# Nanobody variants against a Bacillaceae lipoyl-binding domain-containing protein

Target, the lipoyl-binding domain-containing protein: MMEYEVFPKRWGNGQIITSPVKGSVVCIRVETGGKVLEQELIVMIREERGNVKQILTGTNGIVDKVSVKVGDKVVRGDVLLFIKEVL

Starting nanobody, numbered sequentially along the chain: QVKLQESGGGLVQPGGSLRLSCASSVPVSSIKAMGWYRQAPGKQRELVAGIRNSGSTFYADSVKGRFTISRDDAKNTVFLQMNSLTTEDTAVYYCNALYRVGDRLRFYWGQGTQVTVSS

Predicted complex (target, then binder):
């Protein structure tokens, strides 16, 4: 399942990626300054019931900030990443 | 928890105007950013306009010059003034807030208000 949200940043258009579920961050496949491609897997979150949600980007860009670490507990709506869109 | 309540939607003829309001249960001065998104039938939800705590604003290209976002701290309300409406502006409009809860930033959404532009 893909979840992303677009929100303006001071530097231009970008995406703010939020968690669609309550759970624990089990995988982060990107780092600040890294390049990402549209629909790339960037974060995985394990729900309380054991399901793993795969979070994809909605754009090509550069990771501006990673707001979570592996092991962090999150709830629906928590910001995971900021991505600065290129072009 | 932040509660957002939209109002001001309705039916309007092309060329008309509407003003949407989004009341917040917390001081809007404490919210990092607020904005308006819209979703037309069969389309993805898109950002329309945003306003940061600093007062800086952002608009989608499709609404620049026609829509104005503003904030009234005394009323704890964010407004979207929509002028020169066209049928392409028909959508459910959602208020949104980015608010700090503990050591996390979190998005909150209103329930939406319908805007229909039809002759």
């Amino acid at each position: 399942m893909m979840e992303y949200e677009v929100f303006p940043k001071r530097w231009g258009n970008g995406q703010i990626i939020t968690s669609p579920v309550k759970g624990s961050v089990v995988c982060i496949r990107v780092e600040t300054g890294g390049k990402v491609l549209e629909q790339e897997l960037i974060v995985m979150i394990r729900e309380e019931r054991g399901n793993v949600k795969q979070i994809l980007t909605g754009t090509n860009g550069i990771v501006d900030k990673v707001s979570v670490k592996v092991g962090d507990k999150v709830v629906r709506g928590d910001v995971l990443l900021f991505i600065k869109e290129v072009l | 928890q932040v509660k957002l309540q939209e109002s001001g939607g309705g039916l309007v003829q092309p060329g008309g105007s509407l003003r949407l309001s989004c009341a917040s249960s917390v001081p809007v001065s404490s919210i990092k950013a607020m904005g308006w998104y819209r979703q037309a039938p069969g389309k993805q939800r898109e950002l329309v306009a945003g306003i940061r705590n600093s007062g800086s604003t952002f608009y989608a290209d499709s609404v620049k010059g026609r829509f104005t976002i503003s904030r009234d701290d005394a009323k704890n309300t964010v407004f979207l003034q929509m002028n020169s409406l066209t049928t392409e502006d028909t959508a459910v409009y959602y208020c949104n807030a980015l608010y700090r809860v503990g050591d996390r930033l979190r998005f909150y959404w209103g329930q939406g208000t319908q805007v229909t532009v039809s002759s």

All structures and binding outcomes here are computed predictions, not experimental measurements.

## 1. R104T

With R104T in the nanobody's CDR3, predicted binding is much weaker than for the starting design, the initial baseline. R104 forms a salt bridge with target D72 and lies against target D78, whereas the mutant cannot be placed reliably. Threonine probably lacks the reach and positive charge that suit this acidic patch.

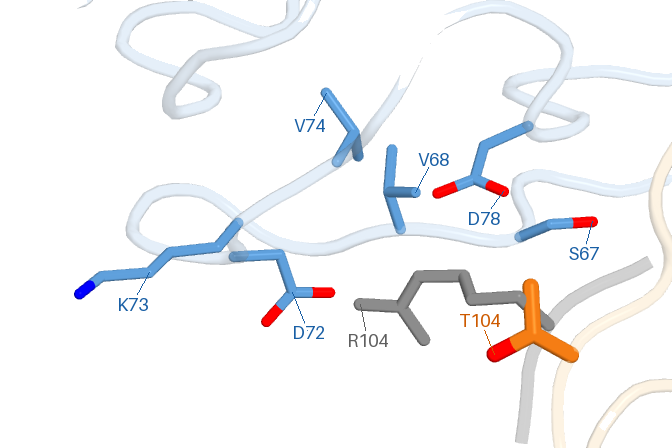
R104T laid onto the baseline pose near target D72 and D78, with the old side chain gray, the new one orange and target residues blue. These views use one predicted model apiece and draw its polar contacts as dashes; the discussion ignores those that don't recur across predictions.

## 2. G50R/L105A

The G50R/L105A mutant comes out behind in the prediction. In the baseline, CDR2 residue G50 only grazes target P8, while CDR3 residue L105 makes a backbone hydrogen bond with target V79 and rests against target V79 and F82. The mutant's binding mode is uncertain. Arginine may crowd the interface and alanine offers less hydrophobic surface, but their effects cannot be separated.

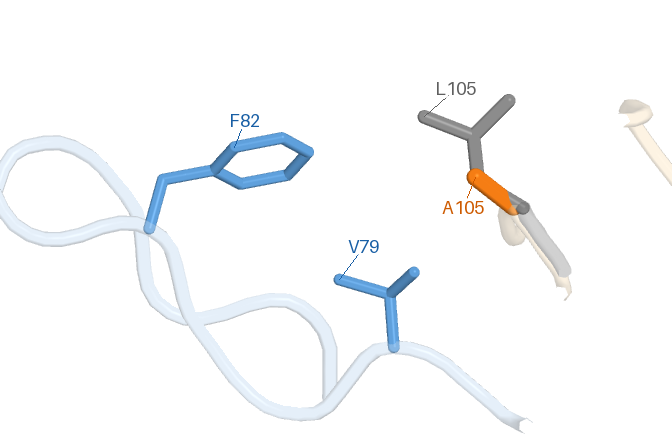
L105A beside target V79 and F82.

## 3. A33Y/R104E

Combining A33Y in CDR1 with R104E in CDR3 makes predicted binding much weaker, and no dependable model of the complex emerges. Tyrosine adds a large ring where A33 meets target F7. Glutamate puts a negative charge where arginine pairs with target D72, so repulsion is plausible, although either change could contribute.

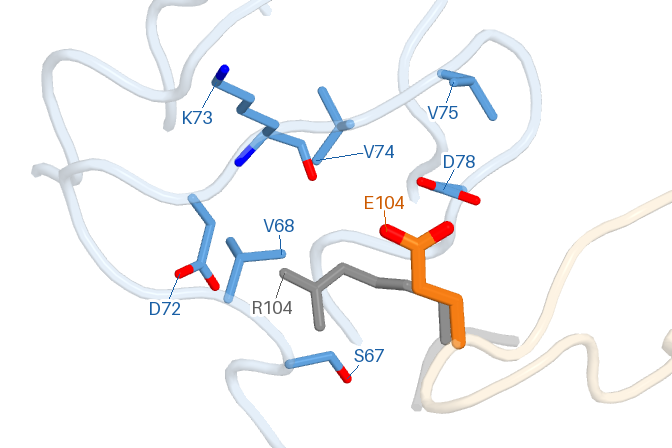
R104E laid onto the baseline pose near target D72, K73 and D78.

## 4. F107L

F107L, in CDR3, comes out ahead in the prediction and becomes the baseline. The phenylalanine contacts target E5, F7, I16 and T18. Leucine keeps only T18 among these and preserves the backbone hydrogen bond with target G77. The contacts alone do not explain the gain, though a smaller hydrophobic side chain may let the nanobody settle more comfortably.

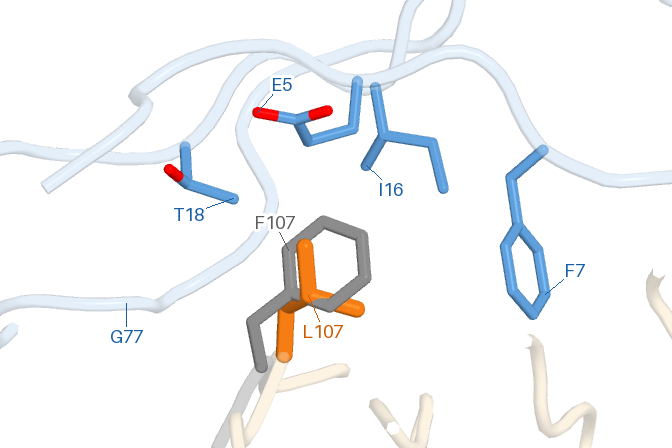
F107L with target E5, F7, I16, T18 and G77.

## 5. G35R/L105P

Predicted binding is much weaker for G35R/L105P, which has no trustworthy placement on the target. Arginine adds bulk and charge in CDR1, where G35 only brushes target F7. Proline removes the leucine that covers target V79 and F82, and its lack of an amide hydrogen could disrupt the backbone pairing with V79. Neither change is isolated here.

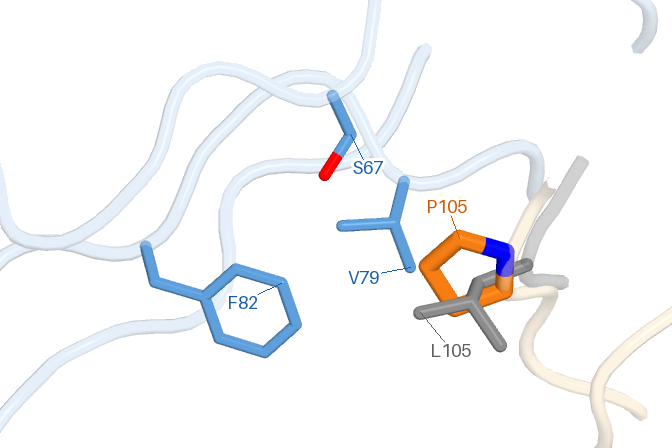
L105P near target S67, V79 and F82.

## 6. F58W/R104N

F58W/R104N falls behind the baseline in the prediction. CDR2 position 58 stays peripheral, with phenylalanine now just reaching target G12 and tryptophan just reaching target K9. N104 hydrogen-bonds to target D78 and the backbone of target K73, but the salt bridge with D72 is gone. These neutral bonds may be a poor substitute for the charge pair.

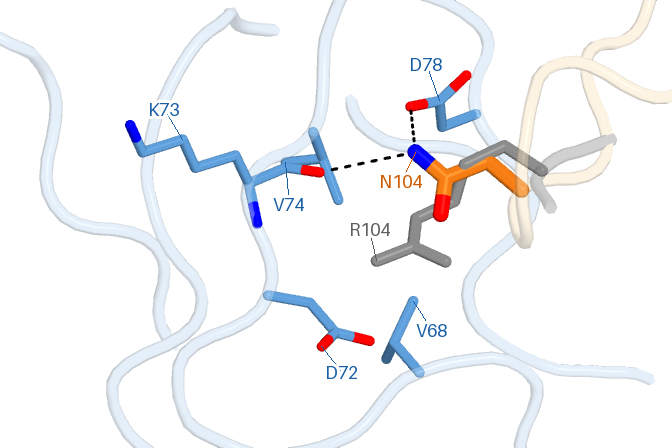
R104N near target D72, K73 and D78.

## 7. V28I/T57I

V28I in CDR1 and T57I in CDR2 together leave predicted binding about the same, and the baseline stands. Neither position touches the target consistently before or after, so the added hydrophobic surface apparently finds no partner.

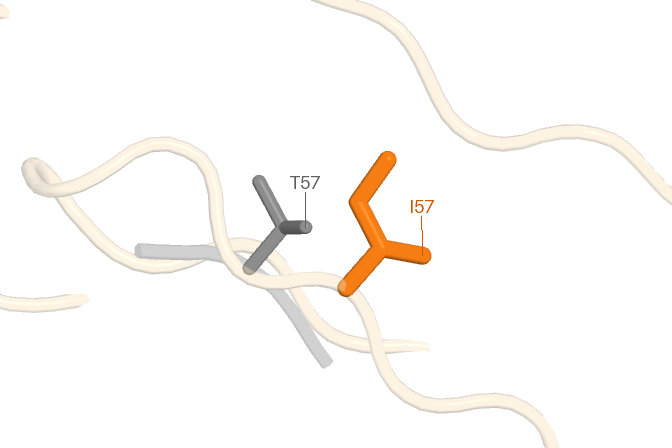
T57I, with no target residue close enough to be drawn.

## 8. R52Y/F58W

The CDR2 mutant R52Y/F58W comes out roughly level with the baseline in the prediction and is not kept. R52 only skims target W11, whereas Y52 lies against target F7 and P8 and hydrogen-bonds to the P8 backbone. W58 meets target G12 more fully than phenylalanine does. Why these added contacts bring no advantage is unclear.

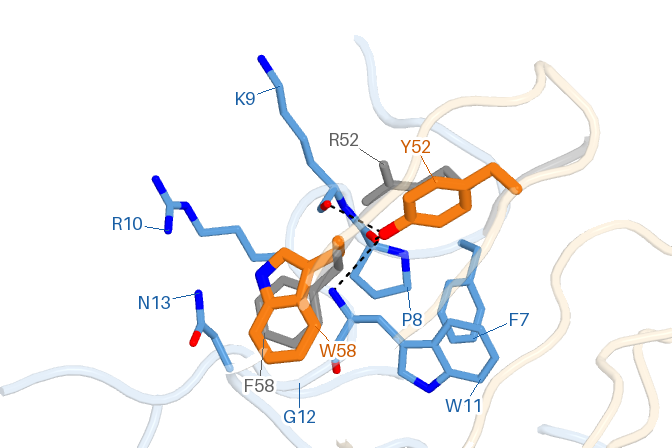
R52Y/F58W beside target F7, P8, W11 and G12.

## 9. R52M/F58K

Predicted binding is stronger with R52M/F58K, and this CDR2 mutant becomes the baseline. In place of marginal contacts with target W11 and G12, M52 settles against target V6 and F7, while K58 forms a salt bridge with target E5 and also lies along F7. Elsewhere, nanobody K32 gains contact with target Y4, nanobody A33 with target V6, and framework Q44 hydrogen-bonds to target N13.

A flexible hydrophobic residue and a positive charge appear to complement the target's E5–V6–F7 stretch, but the credit belongs to the pair.

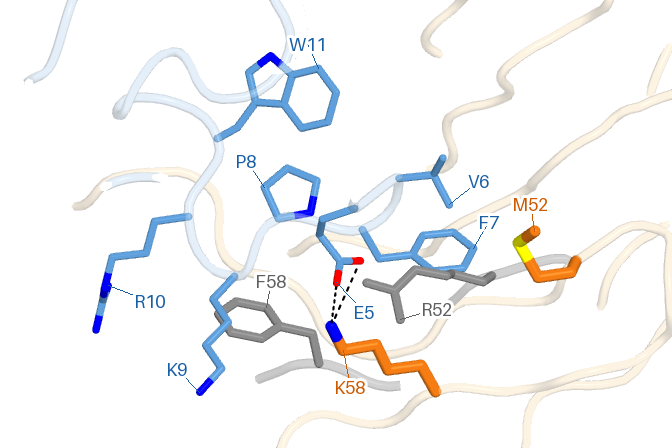
R52M/F58K beside target E5, V6 and F7.

## 10. G35R

On its own, G35R in CDR1 weakens predicted binding. Where glycine grazes target F7, arginine reaches target W11, and the nanobody sits differently. Its K32 loses target Y4, and its A33 loses target V6 and F7. The long side chain probably displaces CDR1, costing more than the new contact provides.

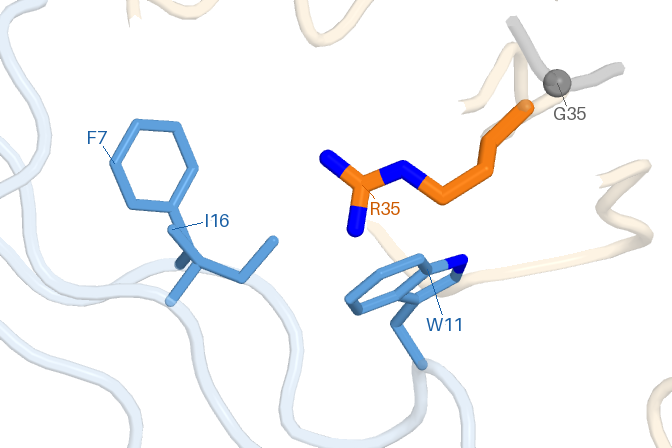
G35R among target F7, W11 and I16.

## 11. M52V/L105G

The prediction puts M52V/L105G far behind. The shorter V52 no longer holds target V6 and F7. G105 keeps the backbone hydrogen bond with target V79 but has no side chain to cover V79 and F82. Nanobody K32, Q44 and K58 also lose their links to target Y4, N13 and E5, respectively. Stripping hydrophobic contact from CDR2 and CDR3 together seems to loosen the wider interface.

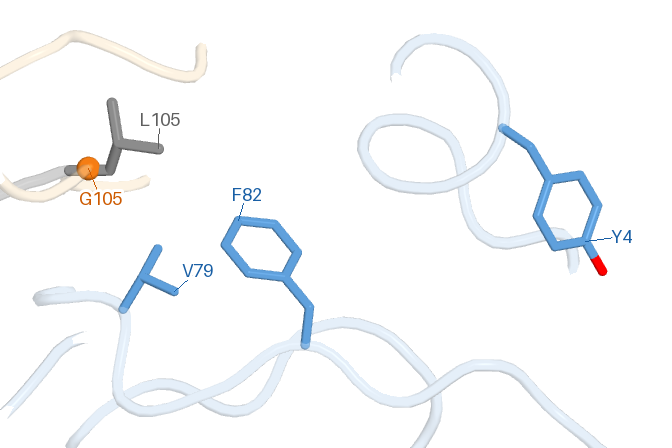
L105G near target Y4, V79 and F82.

## 12. K32V/G50L

K32V/G50L gives weaker predicted binding. In CDR1, valine retains the lysine's contact with target Y4. In CDR2, position 50 trades a faint contact with target F7 for faint ones with P8 and W11. The nanobody moves, separating its A33 from target F7 and breaking the hydrogen bonds from framework Y37 and Q44 to the target's P8 backbone and N13. Bulk at position 50 is a possible cause, but K32V may share the blame.

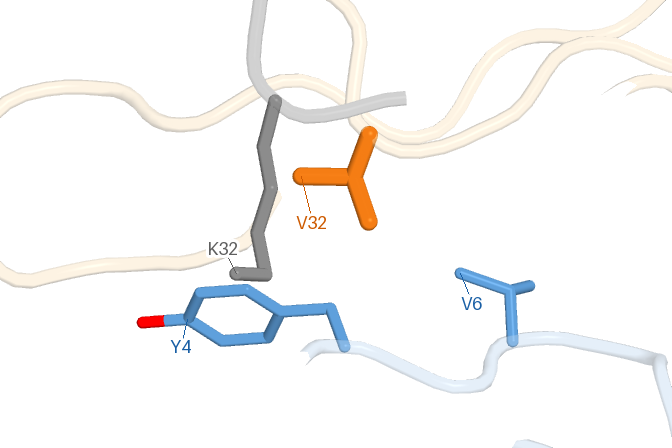
K32V beside target Y4 and V6.

## 13. G50S

G50S, in CDR2, comes out behind in the prediction. Serine loses even the glycine's light contact with target F7, and the nanobody repositions. Its L98 gains target F82, but K32 leaves target Y4 and A33 leaves target V6 and F7. Since arginine and leucine here also occur in mutants that fall behind, the position may need glycine's small size or backbone freedom.

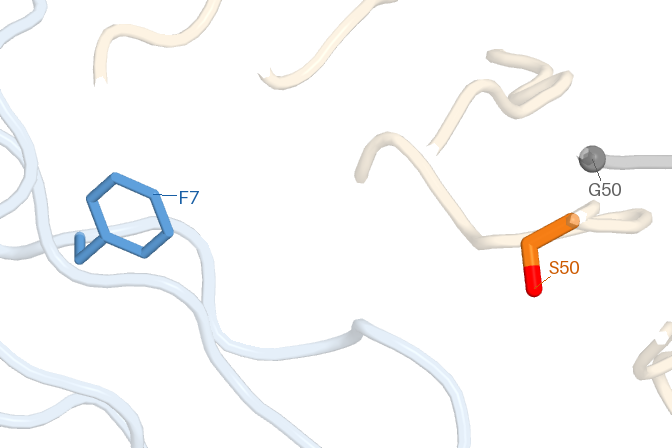
G50S near target F7.

## 14. K32R/R104P

For K32R/R104P, predicted binding drops steeply and the complex cannot be modelled with confidence. Arginine preserves the charge of K32, which contacts target Y4. Proline removes the R104 side chain, which in this baseline pairs with target D72 and hydrogen-bonds to the backbone of target K73, and it also constrains CDR3. R104P is the likelier cause, though it is not tested alone.

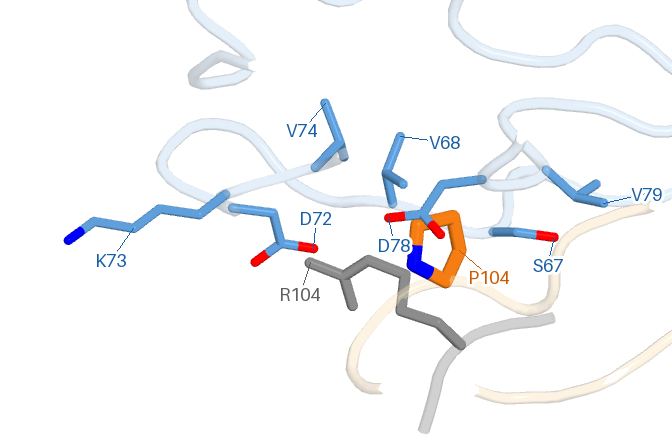
R104P laid onto the baseline pose near target D72, K73 and D78.

## 15. Y99K/R104K

The CDR3 mutant Y99K/R104K comes out ahead in the prediction and replaces the baseline. Position 99 makes no lasting contact as either residue. K104 keeps the salt bridge with target D72, gives up the hydrogen bond to target K73 and adds contact with target V68 and D78. Lysine thus supplies the positive charge missing from every other replacement at 104. It may also fit better than arginine, but an indirect contribution from Y99K cannot be excluded.

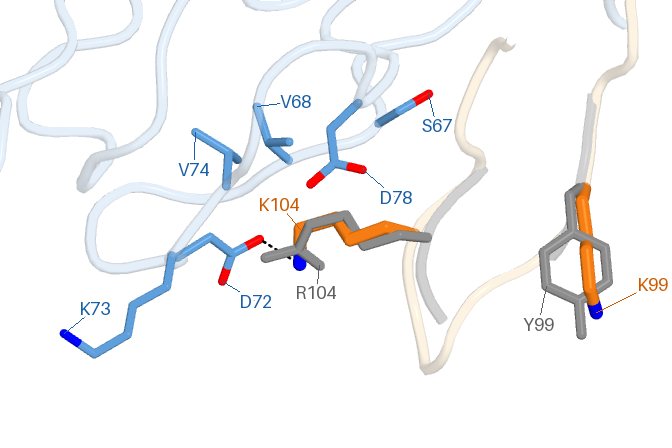
Y99K/R104K, with target V68, D72, K73 and D78.

## 16. R106A

R106A, in CDR3, makes predicted binding much weaker. R106 forms a salt bridge with target D78 and lies across target V75 and G77, whereas alanine only brushes G77, D78 and V79. Nanobody K104 switches to target D78 and the K73 backbone, abandoning V68 and D72. The acidic patch appears to need a separate positive partner for each aspartate.

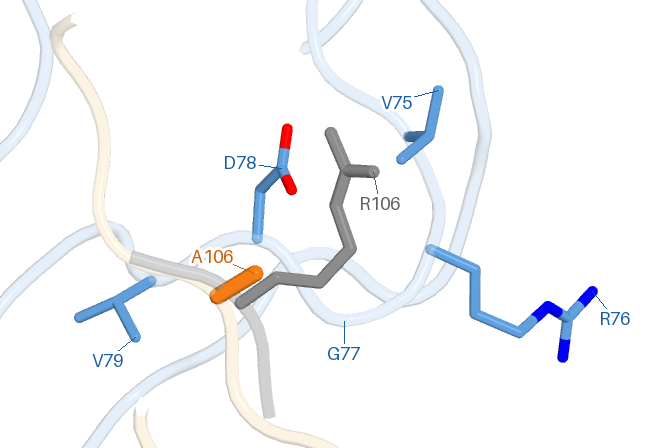
R106A beside target V75, G77, D78 and V79.

## 17. M34E

With M34E in CDR1, predicted binding is essentially unchanged, so the baseline is retained. Methionine and glutamate both have only marginal contact with target F7, which may explain why the added charge matters little at the interface.

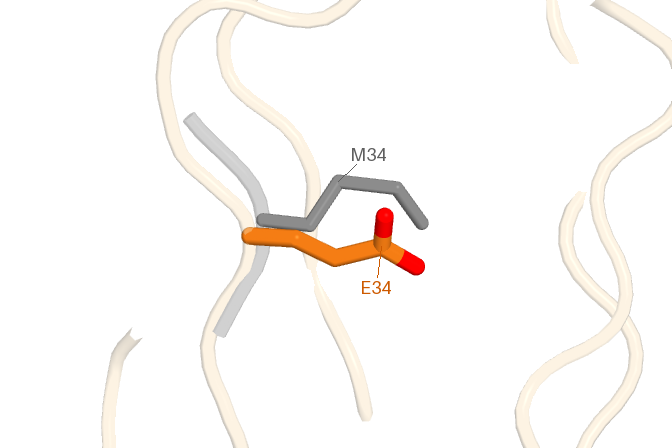
M34E, with no target residue close enough to be drawn.

## Best design

The best design carries R52M/F58K/Y99K/R104K/F107L. It comes out far ahead of the starting nanobody in the prediction, with a moderately confident interface.

Final sequence: QVKLQESGGGLVQPGGSLRLSCASSVPVSSIKAMGWYRQAPGKQRELVAGIMNSGSTKYADSVKGRFTISRDDAKNTVFLQMNSLTTEDTAVYYCNALKRVGDKLRLYWGQGTQVTVSS

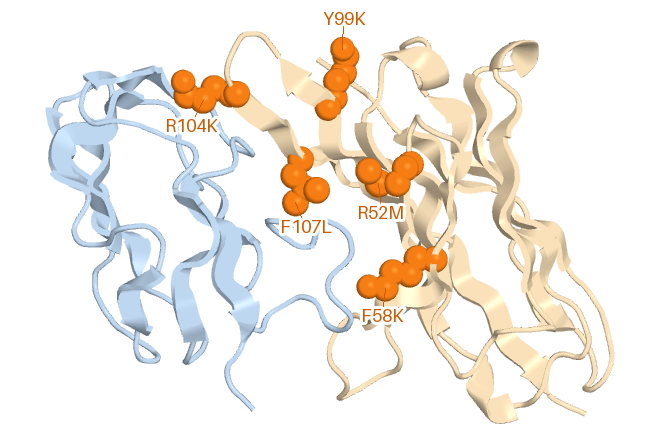
The final complex, with the target pale blue, the nanobody pale orange and the side chains that differ from the start as orange spheres.

## What the target wants from a binder

The predictions favor a CDR3 that combines positive charge, hydrophobic contact and backbone pairing. Lysine at nanobody position 104 and arginine at 106 meet target D72 and D78. L105 covers target V79 and F82, and leucine is preferred to phenylalanine at 107, next to target W11 and T18. The backbones of both leucines hydrogen-bond to the target, at V79 and G77.

Along the target's N-terminal loop, the predictions favor nanobody M52 and K58 together, providing hydrophobic contact with V6 and F7 and a counter-charge for E5. Nanobody A33 and L98 add nonpolar contact there. Framework Y37, Q44, R45, L47 and W109 engage the target from F7 to N13, although no mutant tests them.

The predictions argue against removing the positive charge at 104 or 106 and against replacing glycine at 35 or 50, where the substitutions examined singly move the nanobody off useful contacts. Shortening M52 or L105, or putting proline in this part of CDR3, also looks unfavorable, though that evidence comes only from paired changes. Overall, well-matched charge and side-chain size appear to matter more than simply adding contacts.